Interviewer: The starting design is a 94-residue minibinder against a bacterial XRE family transcriptional regulator.

The target sequence is: MNNTTEQHLGSSFEDFLREESLLEETTAIATKRVLAWQIAEAMKKQNLTKTEMANKMQTNRASLNRLLDGNDTSLTLMTLAKAAAVLGLKVNIELVSLNEKLSSSAVDI

The starting binder is: SKREQELLNEIIDLLRRFGKAKRKGDKKAMEKIHKEILKAMVEFGGEVGVEIDVEEYMEKGKADELIDELIEKVLKKNPQIGKQLIIIAVLLNQ

How does it sit?

Designer: Binder helix 1 lies along the target's Leu9, Ser12, Phe13 and Phe16. Helix 5 spans target residues from Leu9 to Val34, and helix 4 meets the target's Trp37. All structures and binding outcomes here are computed rather than measured.

Interviewer: Each trial alters the best binder so far, called the reference. Binder Lys76 rests against target Trp37. Would Lys76His make binding worse or better?

Designer: Neither, by prediction. Histidine keeps that contact and reaches target Glu41, while binder Ile88 loses target Phe13. The start remains the reference.

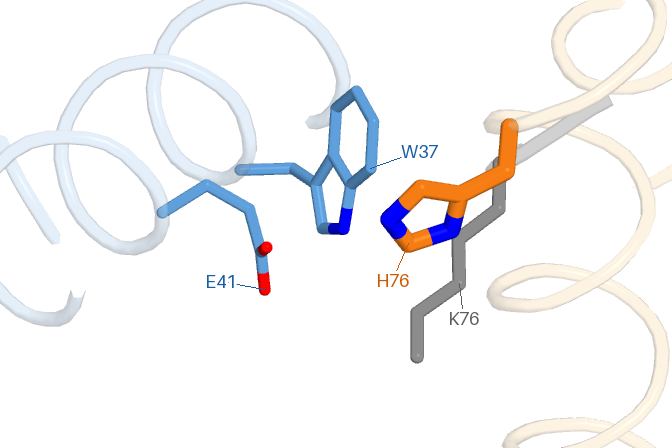
Lys76His beside target Trp37 and Glu41, with the old side chain gray, the new one orange and target residues blue. Dashes in these pictures mark polar contacts in a single prediction; the description keeps to bonds found in a majority of the models.

Interviewer: Judge Lys76Gln, at that same contact with target Trp37. Does binding drop?

Designer: No, predicted binding holds steady. Glutamine also lies against the ring, suggesting that this contact needs no positive charge.

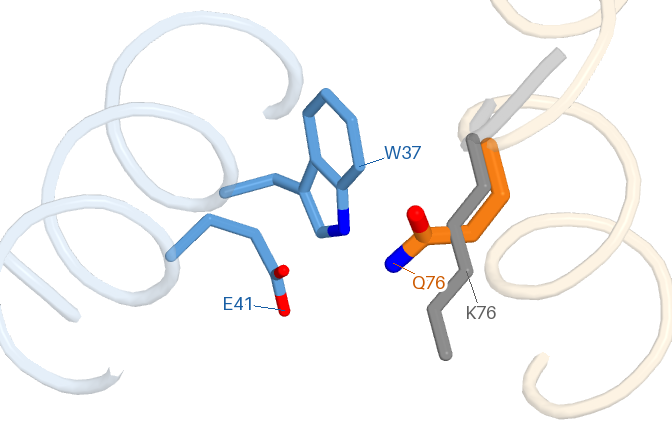
Lys76Gln with target Trp37 and Glu41.

Interviewer: Binder Arg16 touches target Phe16 and forms a salt bridge with target Glu19. Is Arg16Trp tolerated without loss of affinity?

Designer: No, predicted affinity falls. Tryptophan still meets target Phe16, and binder Leu91 gains target Leu22, but the salt bridge disappears. That charge pair probably matters more than added aromatic surface.

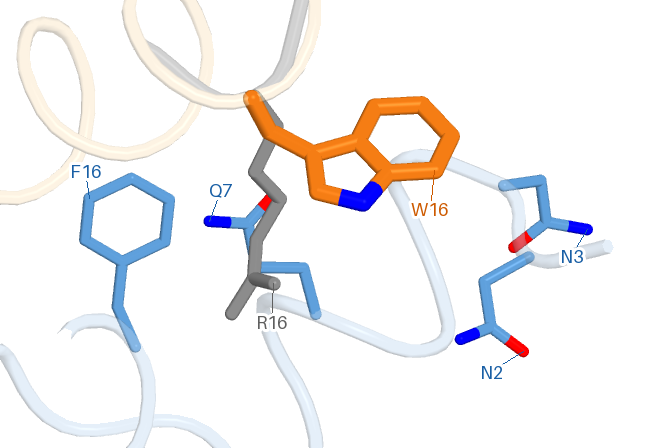
Arg16Trp, with the old binder overlaid on the new pose, near target Asn2, Asn3, Gln7 and Phe16.

Interviewer: Binder Ile71 grazes target Arg33, and binder Ile81 grazes target Leu9. How does Ile71Tyr + Ile81Phe look for binding?

Designer: Poor; modelled binding deteriorates. The tyrosine hydrogen-bonds to the backbone of target Arg33, while the phenylalanine finds no lasting target contact. The rings may disturb the binder's own packing, but neither can be blamed alone.

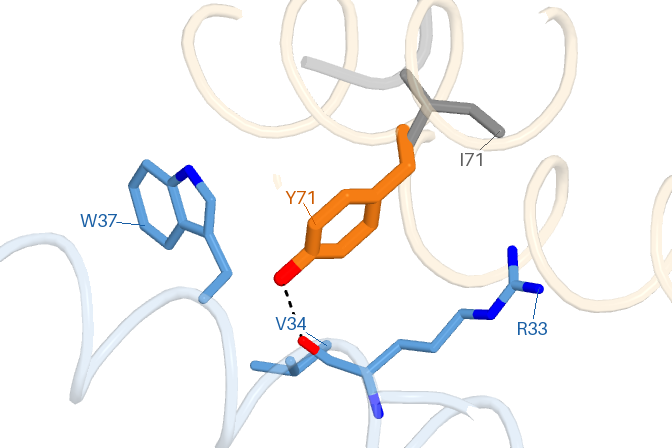
Ile71Tyr with target Arg33, Val34 and Trp37.

Interviewer: Binder Ile12 sits against target Ser12, Phe13 and Phe16. Would Ile12Thr weaken binding or strengthen it?

Designer: It is predicted to strengthen it, and this becomes the reference. Threonine keeps both phenylalanines but leaves the serine, and binder Gln84 eases off target Phe13. Those losses don't explain the gain; perhaps the site prefers a partly polar side chain.

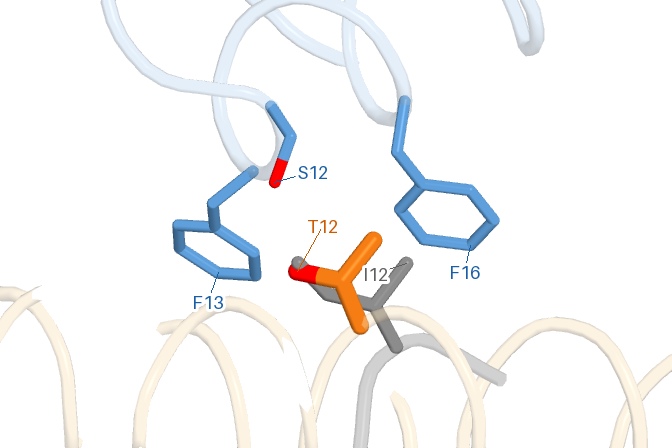
Ile12Thr with target Ser12, Phe13 and Phe16.

Interviewer: In this reference, binder Gln5 only brushes target Ser11. Does binding drop with Gln5Thr?

Designer: No, it is expected to hold steady, so the reference stays. Threonine makes no stable target contact, and there was apparently little to lose.

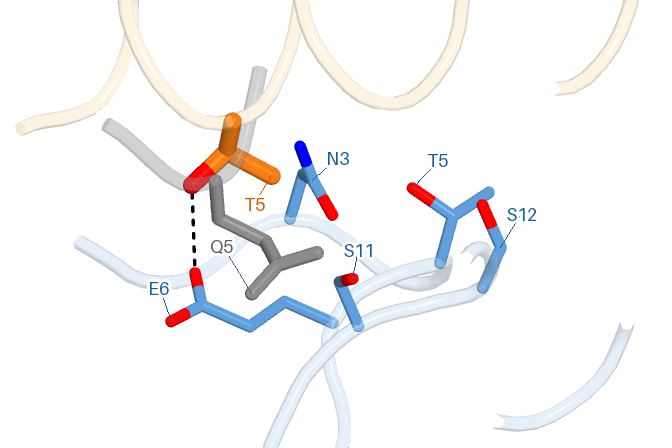
Gln5Thr with target Asn3, Thr5, Glu6, Ser11 and Ser12.

Interviewer: Binder Leu75 presses against target Trp37. Is Leu75Phe tolerated?

Designer: No, computed affinity declines. Phenylalanine touches both Trp37 and Val34 on the target, but binder Lys83 loses target Ala30. The larger ring may fit poorly enough to unsettle its neighbours.

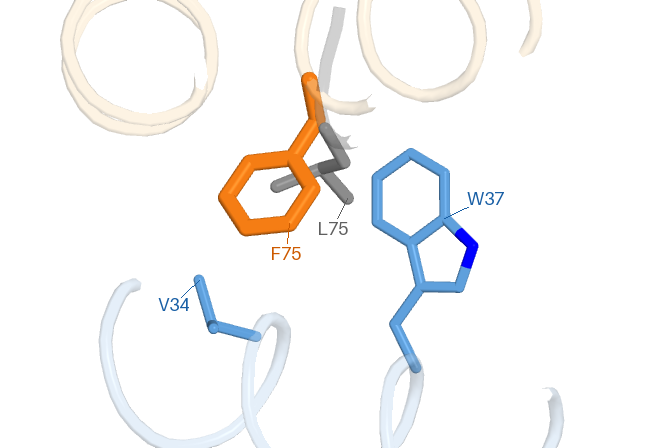
Leu75Phe with target Val34 and Trp37.

Interviewer: Binder Glu72 lies near target Glu41, another negative charge. How does Glu72Lys look?

Designer: Unremarkable, with predicted binding unchanged. Lysine just skims target Trp37, while target Phe13 regains binder Gln84 and loses binder Thr12. Removing the like-charge pairing brings no clear benefit, so any repulsion is probably mild.

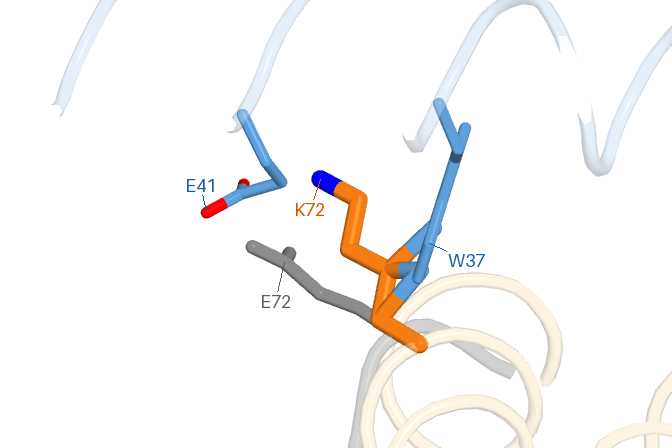
Glu72Lys with target Trp37 and Glu41.

Interviewer: Binder Gln84 scarcely reaches target Phe13 in the reference. Would Gln84Tyr make this binder worse or better?

Designer: Better, in the prediction, and it is carried forward. Tyrosine lies against target Leu9, Gly10 and Phe13. Its broad ring plausibly covers nonpolar surface that glutamine leaves open.

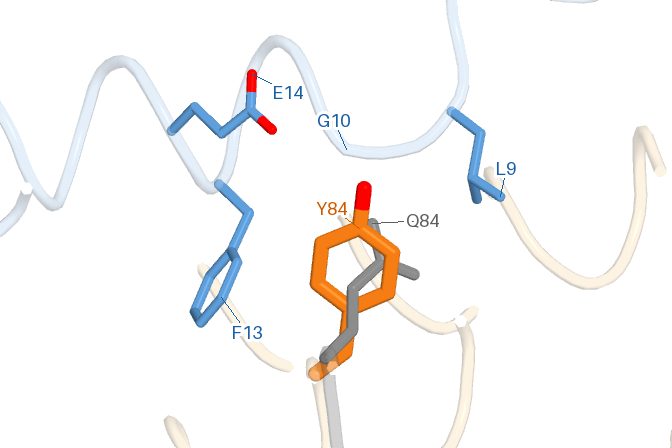
Gln84Tyr with target Leu9, Gly10, Phe13 and Glu14.

Interviewer: Binder Pro79, in helix 5, makes glancing contact with target Val34. Judge Pro79Leu: does binding drop?

Designer: No, predicted binding climbs, giving a new reference. Leucine settles against target Trp37, probably extending the hydrophobic cover that binder Leu75 gives that ring.

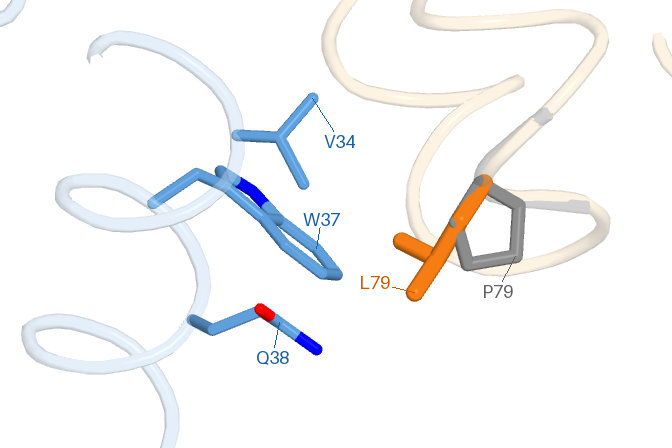
Pro79Leu with target Val34, Trp37 and Gln38.

Interviewer: Binder Ile86 contacts target Ala30 and Arg33. Is Ile86Tyr tolerated without loss of affinity?

Designer: No, modelled affinity drops. Tyrosine keeps both and adds target Val34, and binder Leu79 reaches target Gln38, but binder Val90 loses target Ile29. The extra bulk may keep helix 5 from lying flush.

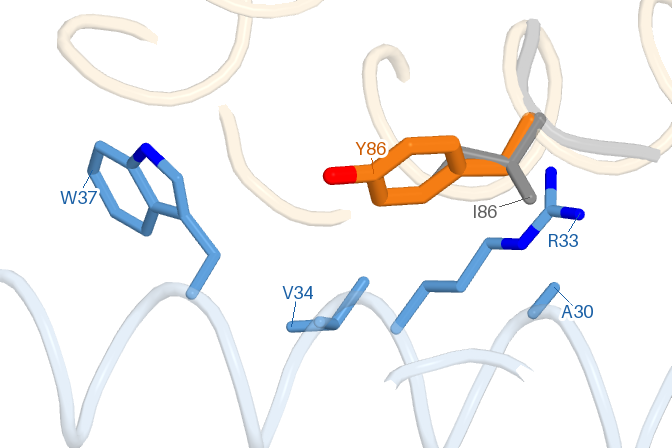
Ile86Tyr with target Ala30, Arg33, Val34 and Trp37.

Interviewer: Binder Asp68 has no consistent partner on the target. How does Asp68Glu look?

Designer: Unremarkable; computed binding is about the same. Glutamate keeps the charge and also finds no partner, which likely explains it.

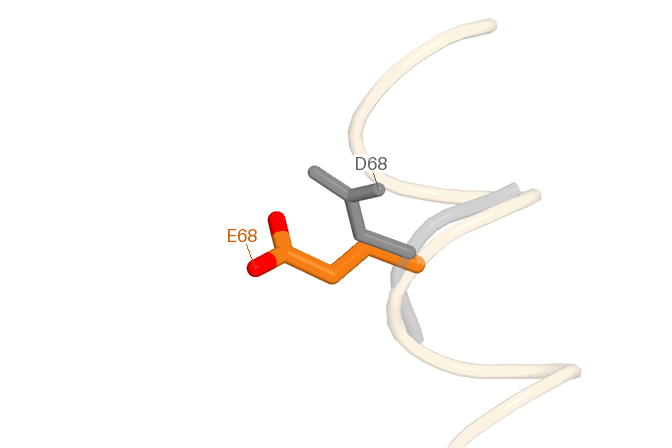
Asp68Glu, with no target residue near enough to draw.

Interviewer: Back to binder Leu75, against target Trp37. Would Leu75Asn hurt binding or help it?

Designer: It is predicted to hurt. Asparagine still touches the ring and hydrogen-bonds to target Gln38. Binder Asp64 gains a salt bridge and a backbone hydrogen bond with target Arg33, and binder Gln5 meets target Leu9. However, binder Glu72 and Leu79 both lose target Trp37. Since phenylalanine also fares worse, leucine's shape and nonpolar character both seem to count.

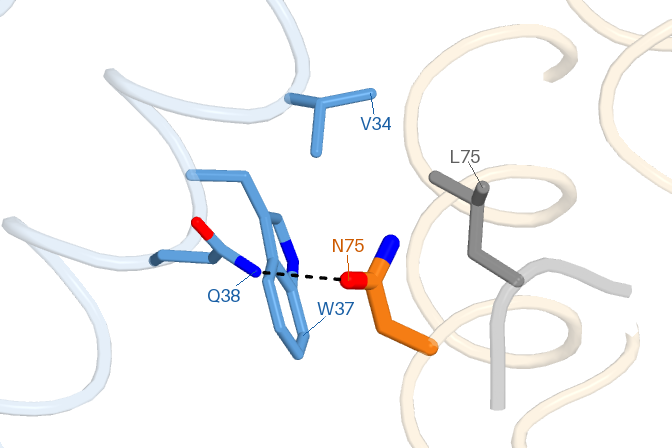
Leu75Asn, with the old binder overlaid on the new pose, near target Val34, Trp37 and Gln38.

Interviewer: In the reference, binder Glu72 hydrogen-bonds to target Trp37 near target Glu41, and binder Val90 touches target Ile29. Does binding drop with Glu72Lys + Val90Ile?

Designer: No, it holds steady in the model, and the pair is set aside. Isoleucine keeps target Ile29, while lysine has no firm contact. Losing a hydrogen bond may offset the relief of repulsion, though this trial cannot separate the effects.

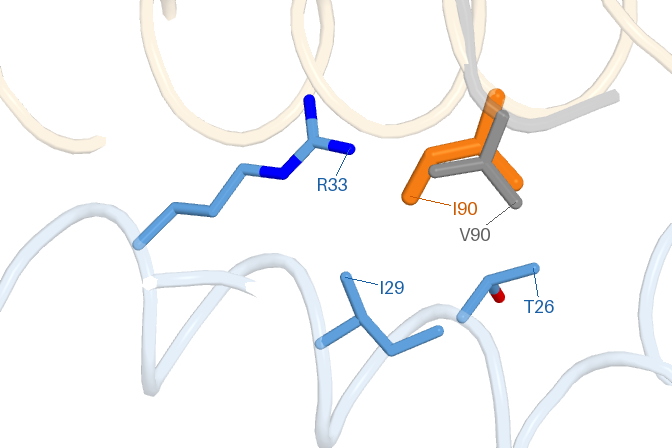
Val90Ile with target Thr26, Ile29 and Arg33.

Interviewer: Binder Leu15 lies against target Phe13 and Phe16, and binder Leu75 against target Trp37. Is Leu15Ile + Leu75Pro tolerated?

Designer: No, predicted affinity falls sharply. Isoleucine retains only target Phe16, and proline makes no lasting contact. Binder Glu72 loses target Trp37 and binder Lys83 loses target Val34, although contacts form elsewhere with target Leu9 and Arg33. Proline lacks the backbone hydrogen that helices rely on and may distort helix 4, but either substitution could contribute.

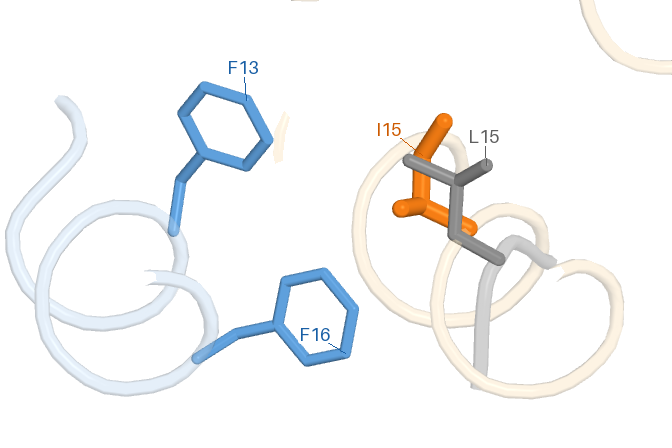
Leu15Ile with target Phe13 and Phe16.

Interviewer: Binder Lys76 still rests on target Trp37. How does Lys76Trp look?

Designer: Unremarkable, with expected binding unchanged. Tryptophan touches target Trp37 and Glu41, as histidine does. This position seems fairly indifferent to size and charge.

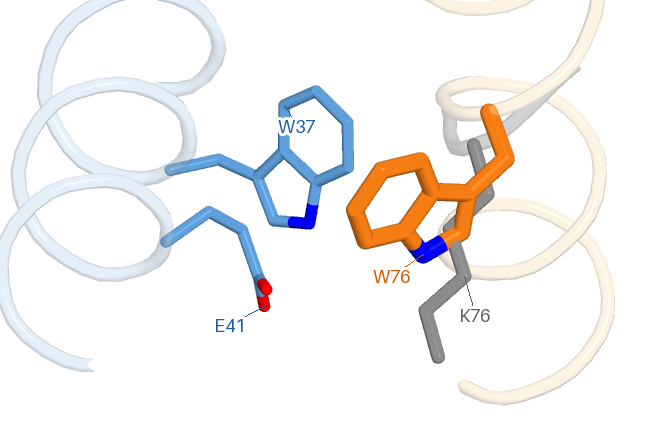
Lys76Trp with target Trp37 and Glu41.

Interviewer: Binder Glu4 only brushes target Leu9. Would Glu4Val make binding worse or better?

Designer: Worse, by prediction. The valine and binder Gln5 both meet target Leu9, and binder Asp64 pairs with target Arg33, but binder Glu72 and Lys76 lose target Trp37. The binder may shift unfavorably, or valine may suit the helix less well than glutamate.

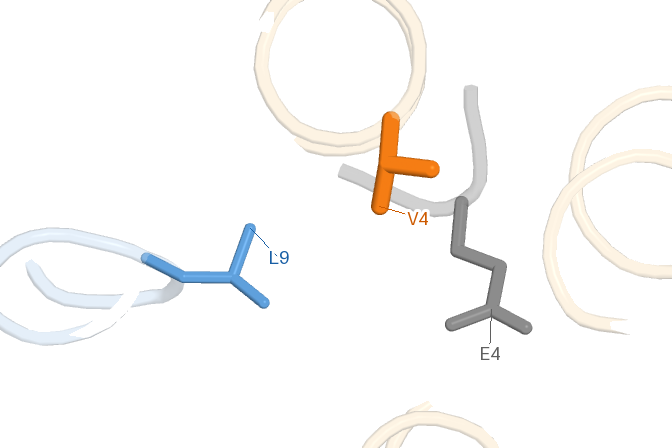
Glu4Val with target Leu9.

Interviewer: Binder Thr12 contacts target Phe13 and Phe16. Judge Thr12Arg: does binding drop?

Designer: No, computed binding holds steady, so threonine stays. Arginine keeps both rings and adds target Ser12. Binder Gln5 and Glu72 gain packing, while binder Leu91 loses target Phe13 and Leu17. With long arginine matching short threonine, polarity seems a likelier advantage over isoleucine than small size.

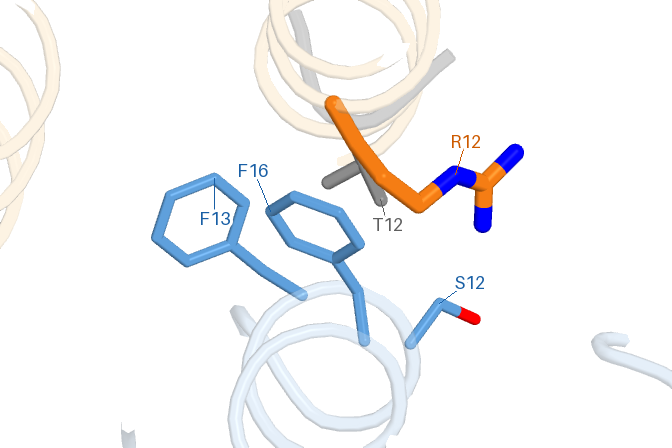
Thr12Arg with target Ser12, Phe13 and Phe16.

Interviewer: Binder Gly19 has no regular target contact, and binder Val90 touches target Ile29. Is Gly19Arg + Val90Ile tolerated without loss of affinity?

Designer: Yes, predicted affinity even improves, and both are kept. Arginine lies against target Phe16 and Glu20, forming a salt bridge with the latter. Isoleucine keeps target Ile29, while binder Leu91 loses target Phe13 and Leu17. The salt bridge is a plausible cause, since Val90Ile brings no gain alongside Glu72Lys, but no variant isolates the arginine.

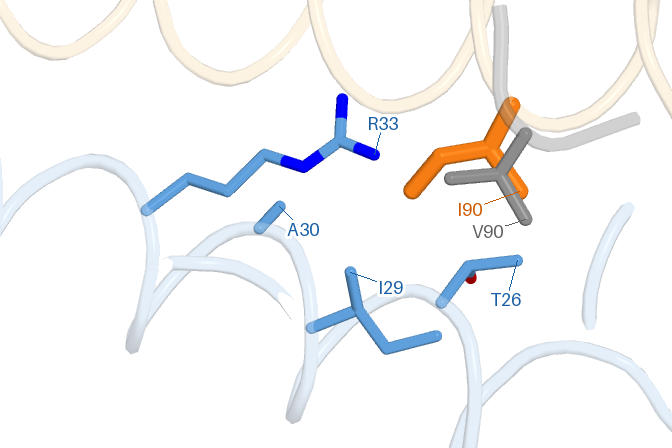
Val90Ile with target Thr26, Ile29, Ala30 and Arg33.

Interviewer: Which design comes out best overall?

Designer: The one carrying Ile12Thr + Gly19Arg + Pro79Leu + Gln84Tyr + Val90Ile. It is predicted to bind far better than the start, and its interface is modelled with confidence.

Its sequence is: SKREQELLNEITDLLRRFRKAKRKGDKKAMEKIHKEILKAMVEFGGEVGVEIDVEEYMEKGKADELIDELIEKVLKKNLQIGKYLIIIAILLNQ

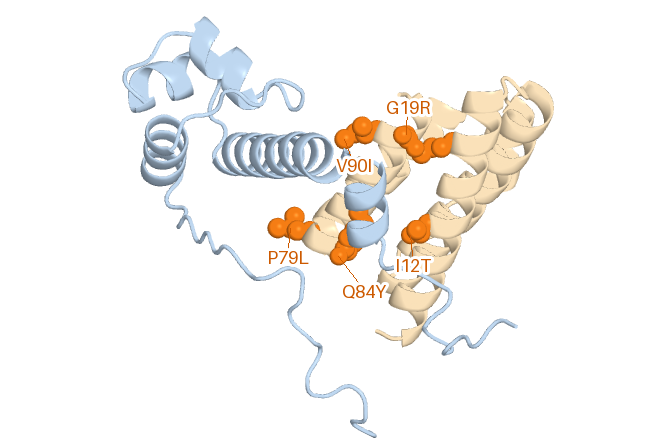
The final complex, with the target pale blue, the binder pale orange and side chains that differ from the start as orange spheres.

Interviewer: What does this target want from a binder?

Designer: The predictions favor well-fitted cover for its aromatic rings. Binder Leu8, Thr12, Leu15, Tyr84, Ile87 and Ile88 gather around target Phe13, with the threonine and Leu15 also covering target Phe16. On the binder, position 84 does better with tyrosine than glutamine, and position 12 with some polarity. Target Trp37 is best served by leucines at binder positions 75 and 79.

Between those patches, the models favor aliphatic side chains at binder positions 86, 87 and 90, along the target helix from Thr26 to Arg33, with binder Lys83 hydrogen-bonding to target Thr31. They also favor arginines at binder positions 16 and 19, facing target Glu19 and Glu20, though the second is supported only together with Val90Ile.

Binder positions 5, 68, 72 and 76 accept the substitutions tried with little predicted effect. The predictions argue against aromatic bulk at binder positions 16, 75 and 86, or at 71 and 81 together, and against asparagine at 75, valine at 4 and probably proline within helix 4. Several of those variants add contacts yet fare worse, so any new contact has to be weighed against the packing it displaces.